The target is a DUF1801 domain-containing protein from Actinomycetes.

Target sequence: MDEAVRRYRDEIAGPHQPLFDRLHRLILTTCPDAEVALSYGMPTYRVGTRRLNVGAWKHGLSLYVSPNRDGGFSTRHPELAAGKGTIKLSTDAAAGISDKEFQDLIRAALCN

Starting binder, an antibody Fv (HC, then LC, each numbered sequentially): VH: EVQLVQSGAEVKKPGASVKVSCKASGYISSSIDAYWVRQAPGQGLEWIGEIRTFEDEINFNEKFKSRATLTVDTSTSTAYLELSSLRSEDTAVYYCARMDIDTYWGQGTLVTVSS VL: DIQMTQSPSSLSASVGDRVTITCKASQNVNQLLAWFQQKPGKAPKGLIRSADLLESGVPSRFSGSGSGTDFTLTISSLQPEDFATYYCQQYFNMVFTFGQGTKVEIK

Folding the sequences together gives this model.
Amino acid sequence: MDEAVRRYRDEIAGPHQPLFDRLHRLILTTCPDAEVALSYGMPTYRVGTRRLNVGAWKHGLSLYVSPNRDGGFSTRHPELAAGKGTIKLSTDAAAGISDKEFQDLIRAALCN
Amino acid sequence: EVQLVQSGAEVKKPGASVKVSCKASGYISSSIDAYWVRQAPGQGLEWIGEIRTFEDEINFNEKFKSRATLTVDTSTSTAYLELSSLRSEDTAVYYCARMDIDTYWGQGTLVTVSS
Amino acid sequence: DIQMTQSPSSLSASVGDRVTITCKASQNVNQLLAWFQQKPGKAPKGLIRSADLLESGVPSRFSGSGSGTDFTLTISSLQPEDFATYYCQQYFNMVFTFGQGTKVEIK
């Protein structure tokens, strides 16, 4: 893990750190070619010209994806959609989302 | 500890160019990014543009796009802003900044354009 | 470009006052909004990221809130060192923009 990304993870509020670790693992196992760095003060995952950003907020994490590249996630989970291309995950809501659902999202965003 | 150290003050005539440097030290990220902001005397902050080495992107405020050049020397961890065709209204303090874990700012570089 | 409009442009306050500054974006910026403090002759200093996350070393009397287009910076009990100009900045799209600034002056 890039050192700046590791420090960002360590500074996330403690209850949300497991969600970051889960998403980080799922991103890198789903798209093994993905690179990660800190960009705009948040972890940014990249494959070629495709991007997926993971940023902390008060009650969890947000995923920033292209609106047309979320694999239908926002349609299946409209309560988690927060404007175009933003998926707003409270830590409690994320516990109800399967790894497969996240993997489908990640694949569509980065490596499909 | 991350520090951004900028080059010294410059006095230029209208029509000249200026190149401001911004050297990063104490940095732990593999990417060298910077964005540039200026502040004319008594005025607010105005974003000029940015260079992102991880994303391989350069973006500009349209106002500056024809006159500004942003570069990075990765071997020295130094970002550069070059602004050409200077006018008196380009007189300002020029800052480099970087959004990382925290936001880091250079100390500023005064550029004075007068005839 | 996304226009950022701060209110008020200036205010006078006393030590101990609760101060509220608003920032309105012309279009949705999600939570990708930062707040900066600047004192005369000094570089800006980061206060808040992601609308509500304090940067390292920033006193807890500072707080941020909002999402989408409407954002607020609050200082719960103003201190002598808080007299400064405050700027919001969106970093949602490829062209960042700042608010025009809010000057907080001693009453």

The structures and the binding outcomes below are all computed from predicted interfaces; none has been measured in a laboratory.

## Trial 1: LC Y91D

Is binding gained or reduced with LC Y91D, an edit in CDR-L3 of the starting binder, our first reference?

Result: Neither; predicted binding is about unchanged, and the reference stands. Y91 makes only marginal contact with target Y40 and M42, and D91 keeps a marginal contact with Y40. A likely reason is that the tyrosine has little to lose here. Small shifts occur elsewhere: HC R52 moves its hydrogen bond from target Y40 to S39, and LC L32 no longer packs against M42.

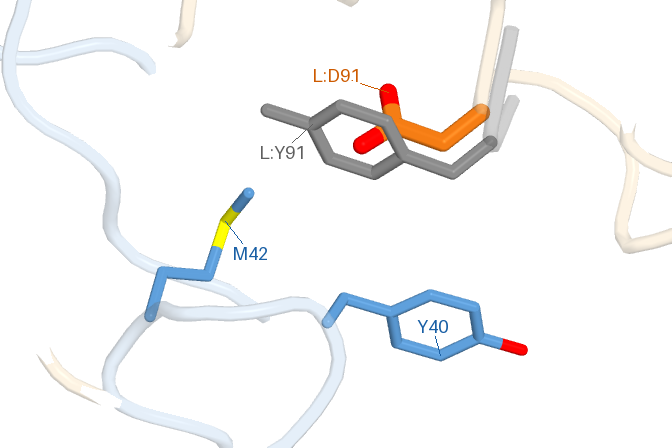
LC Y91D near target Y40 and M42, with the old side chain in gray, the new one in orange and target residues in blue. Each close-up shows one of several predicted models, with close polar atoms joined by dashes; the description keeps to bonds found in a majority of the models.

## Trial 2: HC F54H

Is HC F54H, in CDR-H2, deleterious to binding of the target?

Result: Yes, deleterious, with a large predicted loss; the reference stands. F54 packs against target E35, V36, A37, T44 and R46, a broad set of contacts for one side chain. The model can't place H54 with confidence, so its own contacts are unknown. Histidine is more polar than phenylalanine, which probably suits the nonpolar part of this patch less well.

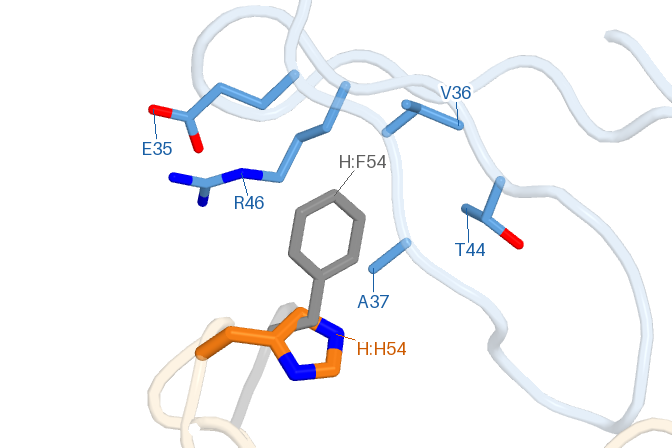
HC F54H, laid onto the earlier design's pose, near target E35, V36, A37, T44 and R46.

## Trial 3: LC N30H

What happens to affinity for the target when LC N30H is introduced into CDR-L1?

Result: Predicted affinity falls, plainly, and the reference stands. N30 hydrogen-bonds to target T86 and packs against it. No reliable placement emerges for H30. The larger histidine ring may fit poorly where a small side chain sat, though the model doesn't show this directly.

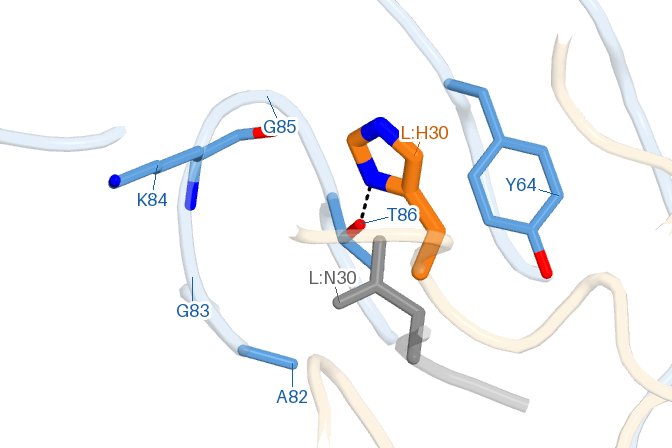
LC N30H near target Y64, A82, G83, K84, G85 and T86.

## Trial 4: HC M99W

Would HC M99W, in CDR-H3, disrupt binding to the target?

Result: No, it is predicted to enhance binding, and the variant becomes the new reference. M99 packs on target Y40 and shares a backbone-to-backbone hydrogen bond with G41; W99 packs on both residues. Tryptophan's large aromatic surface plausibly suits Y40 better. Elsewhere, LC N28 gains a hydrogen bond to the backbone of target A82 and packs on K84, while HC I101 loses its packing on L38.

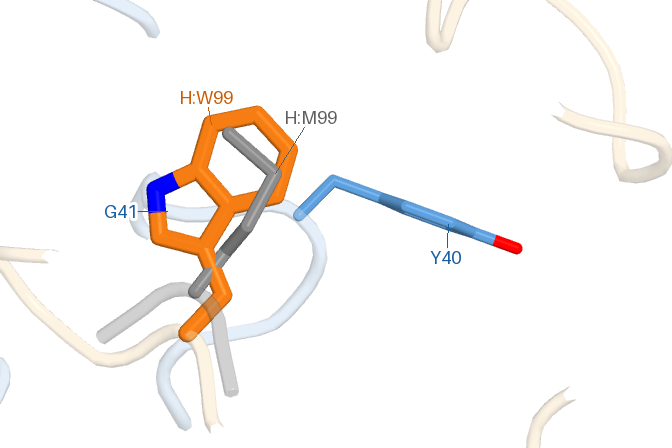
HC M99W near target Y40 and G41.

## Trial 5: HC R52K / LC L53I / LC F96H

Does HC R52K / LC L53I / LC F96H give this binder better affinity for the target than the reference has?

Result: No, far poorer affinity is predicted, and the reference stands. In CDR-H2, R52 hydrogen-bonds to target S39 and packs on Y40. In CDR-L2, L53 packs on A56 and W57; in CDR-L3, F96 packs on Y40. None of the three replacements has a trustworthy modelled position. Because the edits arrive together, the loss can't be assigned to any one of them.

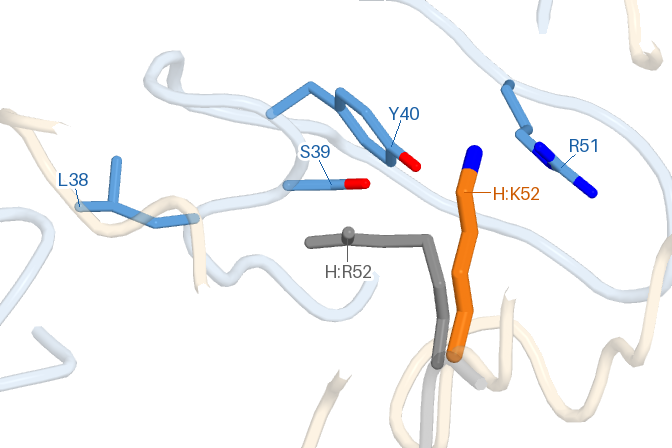
HC R52K near target L38, S39, Y40 and R51.

## Trial 6: HC F54L / HC I101H / LC Q31L

Claim: the HC F54L / HC I101H / LC Q31L variant and the reference bind the target about equally. True or false?

Result: False; the variant is predicted to bind far worse, and the reference stands. F54 (CDR-H2) covers target E35, V36, A37, T44 and R46, and its backbone hydrogen-bonds to R46. I101 (CDR-H3) packs on R7, Y8 and E11. Q31 (CDR-L1) packs on W57 and hydrogen-bonds to K88. The new side chains can't be placed securely, so the contacts leave each edit's share of the damage open.

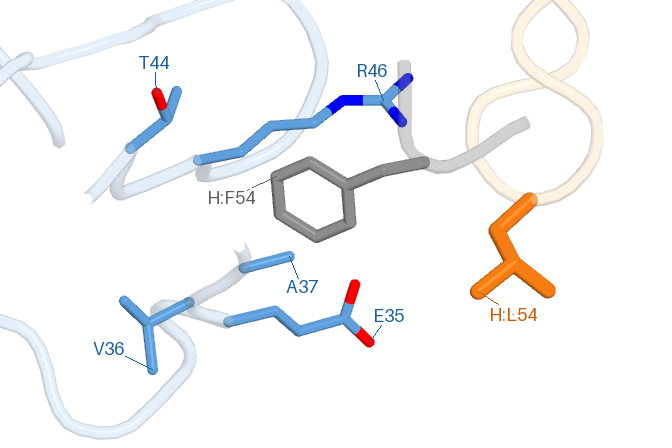
HC F54L, laid onto the earlier design's pose, near target E35, V36, A37, T44 and R46.

## Trial 7: HC S29K / HC E55W / HC I101F

Is binding gained or reduced with HC S29K / HC E55W / HC I101F, edits in CDR-H1, CDR-H2 and CDR-H3?

Result: Reduced, according to the prediction; the reference stands. E55 forms a salt bridge with target R51 and a hydrogen bond to S39. W55 packs instead on A37, S39, T44 and R46. S29 had only a marginal contact with A4, and K29 has no steady one. F101 keeps R7 and Y8 but exchanges E11 for L38. The whole pose shifts, and HC F54 loses its contacts with T44 and R46. Losing a negative charge beside R51 may contribute, but the three edits can't be separated.

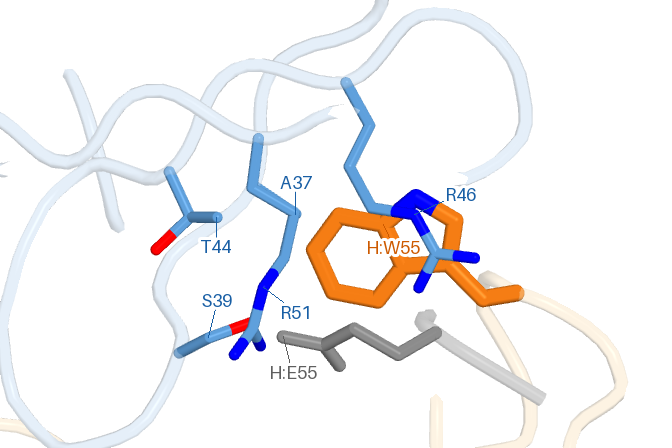
HC E55W near target A37, S39, T44, R46 and R51.

## Trial 8: LC S50E / LC D52E / LC L53F

Is LC S50E / LC D52E / LC L53F, a set of edits within CDR-L2, deleterious to binding of the target?

Result: Yes, deleterious by prediction, and the reference stands. L53 packs on target A56 and W57, whereas F53 holds no steady contact. E50 grazes several residues, including Y8, M42 and Y64, without settling firmly on any. D52 touched W57 and K58 only lightly, and E52 has no lasting contact. LC N28 also loses A82 and K84. The lost packing at position 53 may matter, but the trio doesn't isolate it.

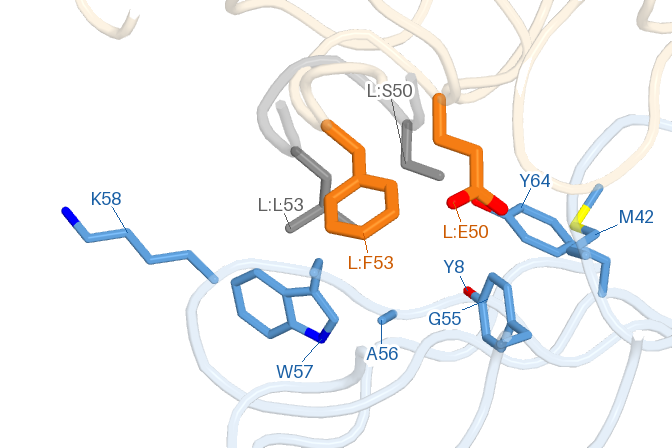
LC S50E and LC L53F near target Y8, M42, G55, A56, W57, K58 and Y64.

## Trial 9: LC N28I

What happens to affinity for the target when LC N28I is introduced into CDR-L1?

Result: Predicted affinity falls steeply, and the reference stands. N28 hydrogen-bonds to the backbone of target A82 and packs on K84. I28 has no confident position in the model. Since an isoleucine side chain can't form hydrogen bonds, losing that polar link is a reasonable explanation.

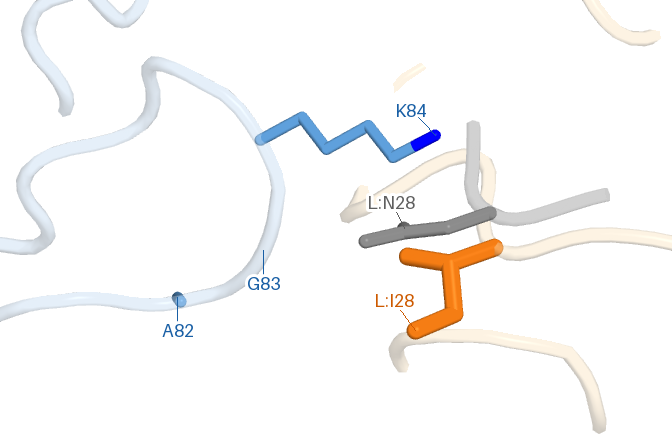
LC N28I near target A82, G83 and K84.

## Trial 10: HC I28L / LC N30S / LC L53S

Would HC I28L / LC N30S / LC L53S, edits in CDR-H1, CDR-L1 and CDR-L2, disrupt binding to the target?

Result: Yes, binding is predicted to be badly disrupted, and the reference stands. L28 gains packing on target E3, where I28 had no steady contact. S30 keeps both the hydrogen bond to T86 and the packing there. L53, however, packed on A56 and W57, while S53 only brushes A56. Small, polar serine offers less nonpolar surface, a possible cause, though the edits were not tested apart.

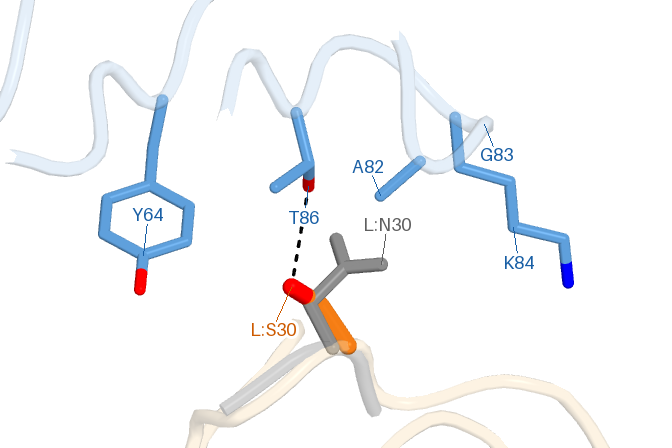
LC N30S near target Y64, A82, G83, K84 and T86.

## Trial 11: LC Q31H

Does LC Q31H, in CDR-L1, give this binder better affinity for the target than the reference has?

Result: Yes, far better affinity is predicted, and the variant becomes the new reference. Q31 packs on target W57 and hydrogen-bonds to K88; H31 packs on both. An aromatic ring probably makes a better partner for W57. Nearby, LC S50 gains a hydrogen bond to the backbone of A56, and LC L53 now also packs on K58.

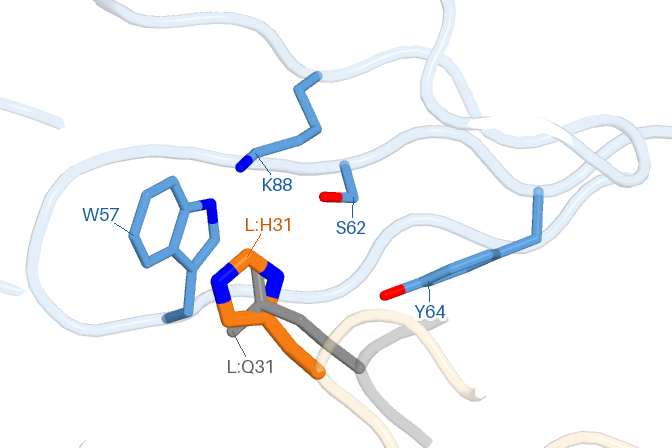
LC Q31H near target W57, S62, Y64 and K88.

## Trial 12: HC F54I / HC I101D / LC S50E

Claim: the HC F54I / HC I101D / LC S50E variant and the reference bind the target about equally. True or false?

Result: False; the variant is predicted to bind far worse, and the reference stands. The original residues all have work to do: F54 (CDR-H2) packs across target E35, V36, A37, T44 and R46, I101 (CDR-H3) on R7, Y8 and E11, and S50 (CDR-L2) hydrogen-bonds to the backbone of A56. The replacements' positions are too uncertain to read, and the blame can't be divided.

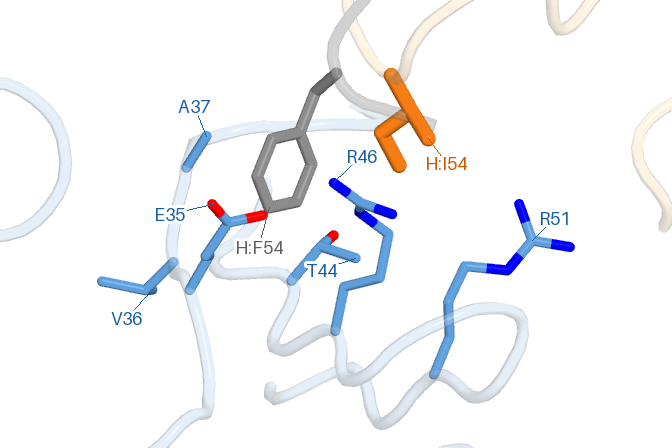
HC F54I, laid onto the earlier design's pose, near target E35, V36, A37, T44, R46 and R51.

## Trial 13: HC S31N

Is binding gained or reduced with HC S31N, in CDR-H1?

Result: Neither; predicted binding is about the same, and the reference stands. Both S31 and N31 make only slight contact with target A37 and L38. One small polar residue replaces another at the margin of the interface, which probably explains the lack of effect.

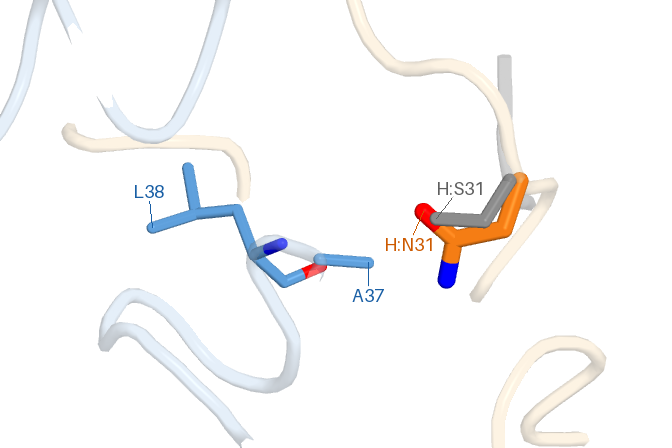
HC S31N near target A37 and L38.

## Trial 14: LC L32F

Is LC L32F, in CDR-L1, deleterious to binding of the target?

Result: Yes, strongly deleterious by prediction, and the reference stands. L32 packs on target M42 and Y64, while F32 keeps only M42. Three other contacts vanish: the salt bridge from HC D100 to R7, LC H31's packing on K88, and LC S50's hydrogen bond to the backbone of A56. The bulkier phenylalanine may disturb a snug fit.

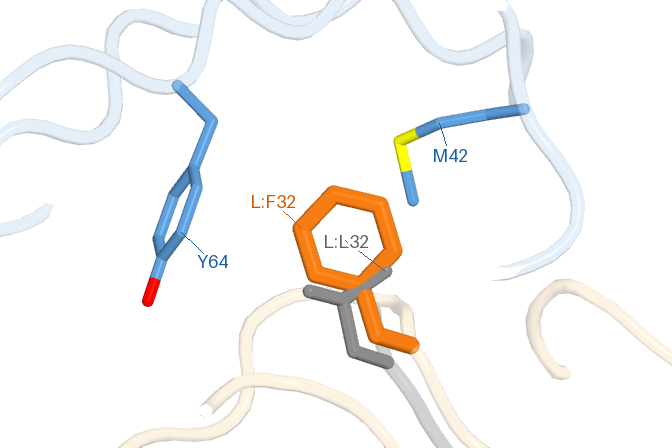
LC L32F near target M42 and Y64.

## Trial 15: HC D100E / LC N30A / LC F96I

What happens to affinity for the target when HC D100E / LC N30A / LC F96I is introduced into CDR-H3, CDR-L1 and CDR-L3?

Result: Predicted affinity rises, and the variant becomes the new reference. There are losses: E100 lacks D100's salt bridge with target R7, and A30 packs on T86 without N30's hydrogen bond. There are also gains: I96 packs on Y40, where F96 had no steady contact, and HC I28 now packs on A4 and R7. The added nonpolar packing may outweigh the lost polar contacts, but no single edit can claim the credit.

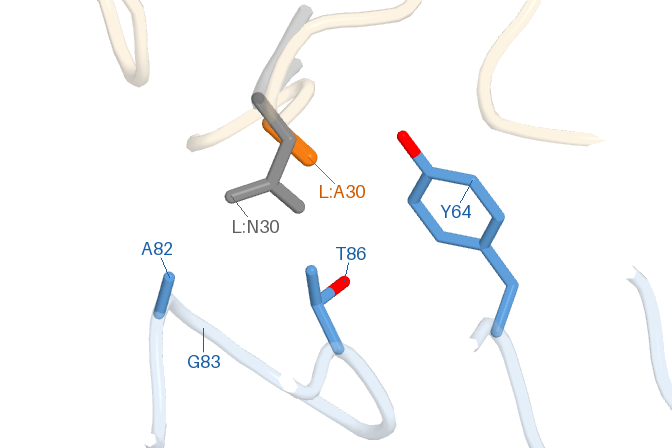
LC N30A near target Y64, A82, G83 and T86.

## Trial 16: HC I28W / LC N28L / LC H31I

Would HC I28W / LC N28L / LC H31I, one edit in CDR-H1 and two in CDR-L1, disrupt binding to the target?

Result: Yes, binding is predicted to be severely disrupted, and the reference stands. HC I28 packs on target A4 and R7, and LC H31 on W57 and K88; LC N28 makes only light contact with A82 and G83. None of the new side chains can be located with confidence. The contacts therefore don't show which edit does the harm.

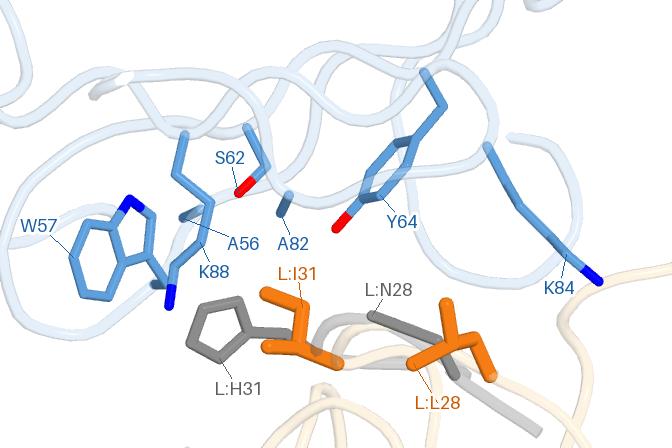
LC N28L and LC H31I near target A56, W57, S62, Y64, A82, K84 and K88.

## Trial 17: HC S31N

Does HC S31N, now made in the current reference, give this binder better affinity for the target than the reference has?

Result: No, about equal affinity is predicted, and the reference stands. S31 barely reaches target L38, whereas N31 hydrogen-bonds to its backbone. The extra bond brings no predicted benefit, and the contacts don't explain why.

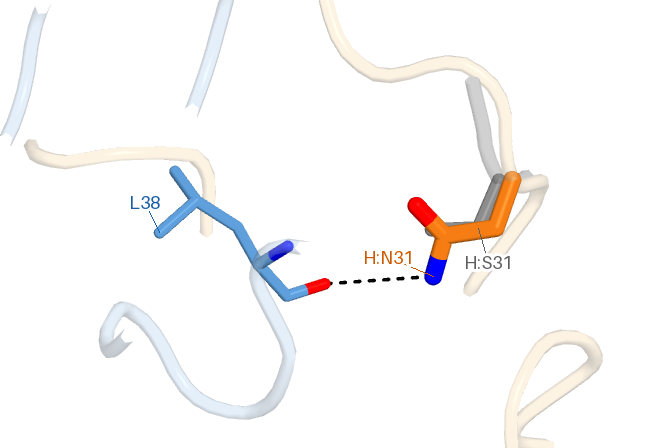
HC S31N near target L38.

## The best design

The best design overall is the variant from Trial 15, which carries HC M99W/D100E and LC N30A/Q31H/F96I. It is predicted to bind far better than the starting binder.

Final binder: VH: EVQLVQSGAEVKKPGASVKVSCKASGYISSSIDAYWVRQAPGQGLEWIGEIRTFEDEINFNEKFKSRATLTVDTSTSTAYLELSSLRSEDTAVYYCARWEIDTYWGQGTLVTVSS VL: DIQMTQSPSSLSASVGDRVTITCKASQNVAHLLAWFQQKPGKAPKGLIRSADLLESGVPSRFSGSGSGTDFTLTISSLQPEDFATYYCQQYFNMVITFGQGTKVEIK

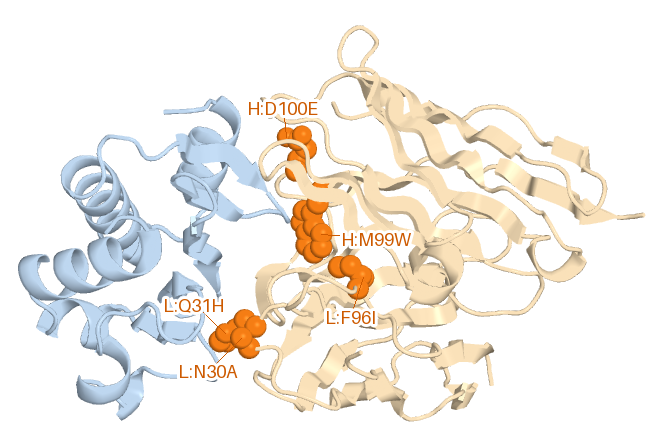
The whole final complex, with the target in pale blue, the binder in pale orange and the side chains that differ from the start as orange spheres.

## What this target wants from a binder

The predictions favor aromatic and nonpolar packing around target Y40. HC W99 improved on methionine by itself. LC I96 also packs there, but it arrived within a successful trio, so its own value is unproven.

HC position 54 favors phenylalanine, spread over E35, V36, A37, T44 and R46. Histidine alone was very costly, and leucine and isoleucine appeared only in variants that fell far behind. Beside it, acidic HC E55 and E57 suit R51. Replacing E55 with tryptophan came within a losing trio, so caution is only suggested.

On the light chain, H31 is the clearest single gain, packing on W57 and K88. L32 should stay leucine, since phenylalanine alone was very harmful. N28 should stay polar, since isoleucine alone was too. At position 30, histidine alone did harm, while alanine belonged to a winning trio, so the hydrogen bond to T86 seems dispensable.

Other lessons are weaker because the edits came together. Every replacement of HC I101, LC L53 or LC S50 sat in a losing variant, so keeping the nonpolar pair and the small serine is the safer choice. HC S31 tolerates asparagine, and LC Y91 tolerated aspartate in the starting binder; neither offers a predicted gain.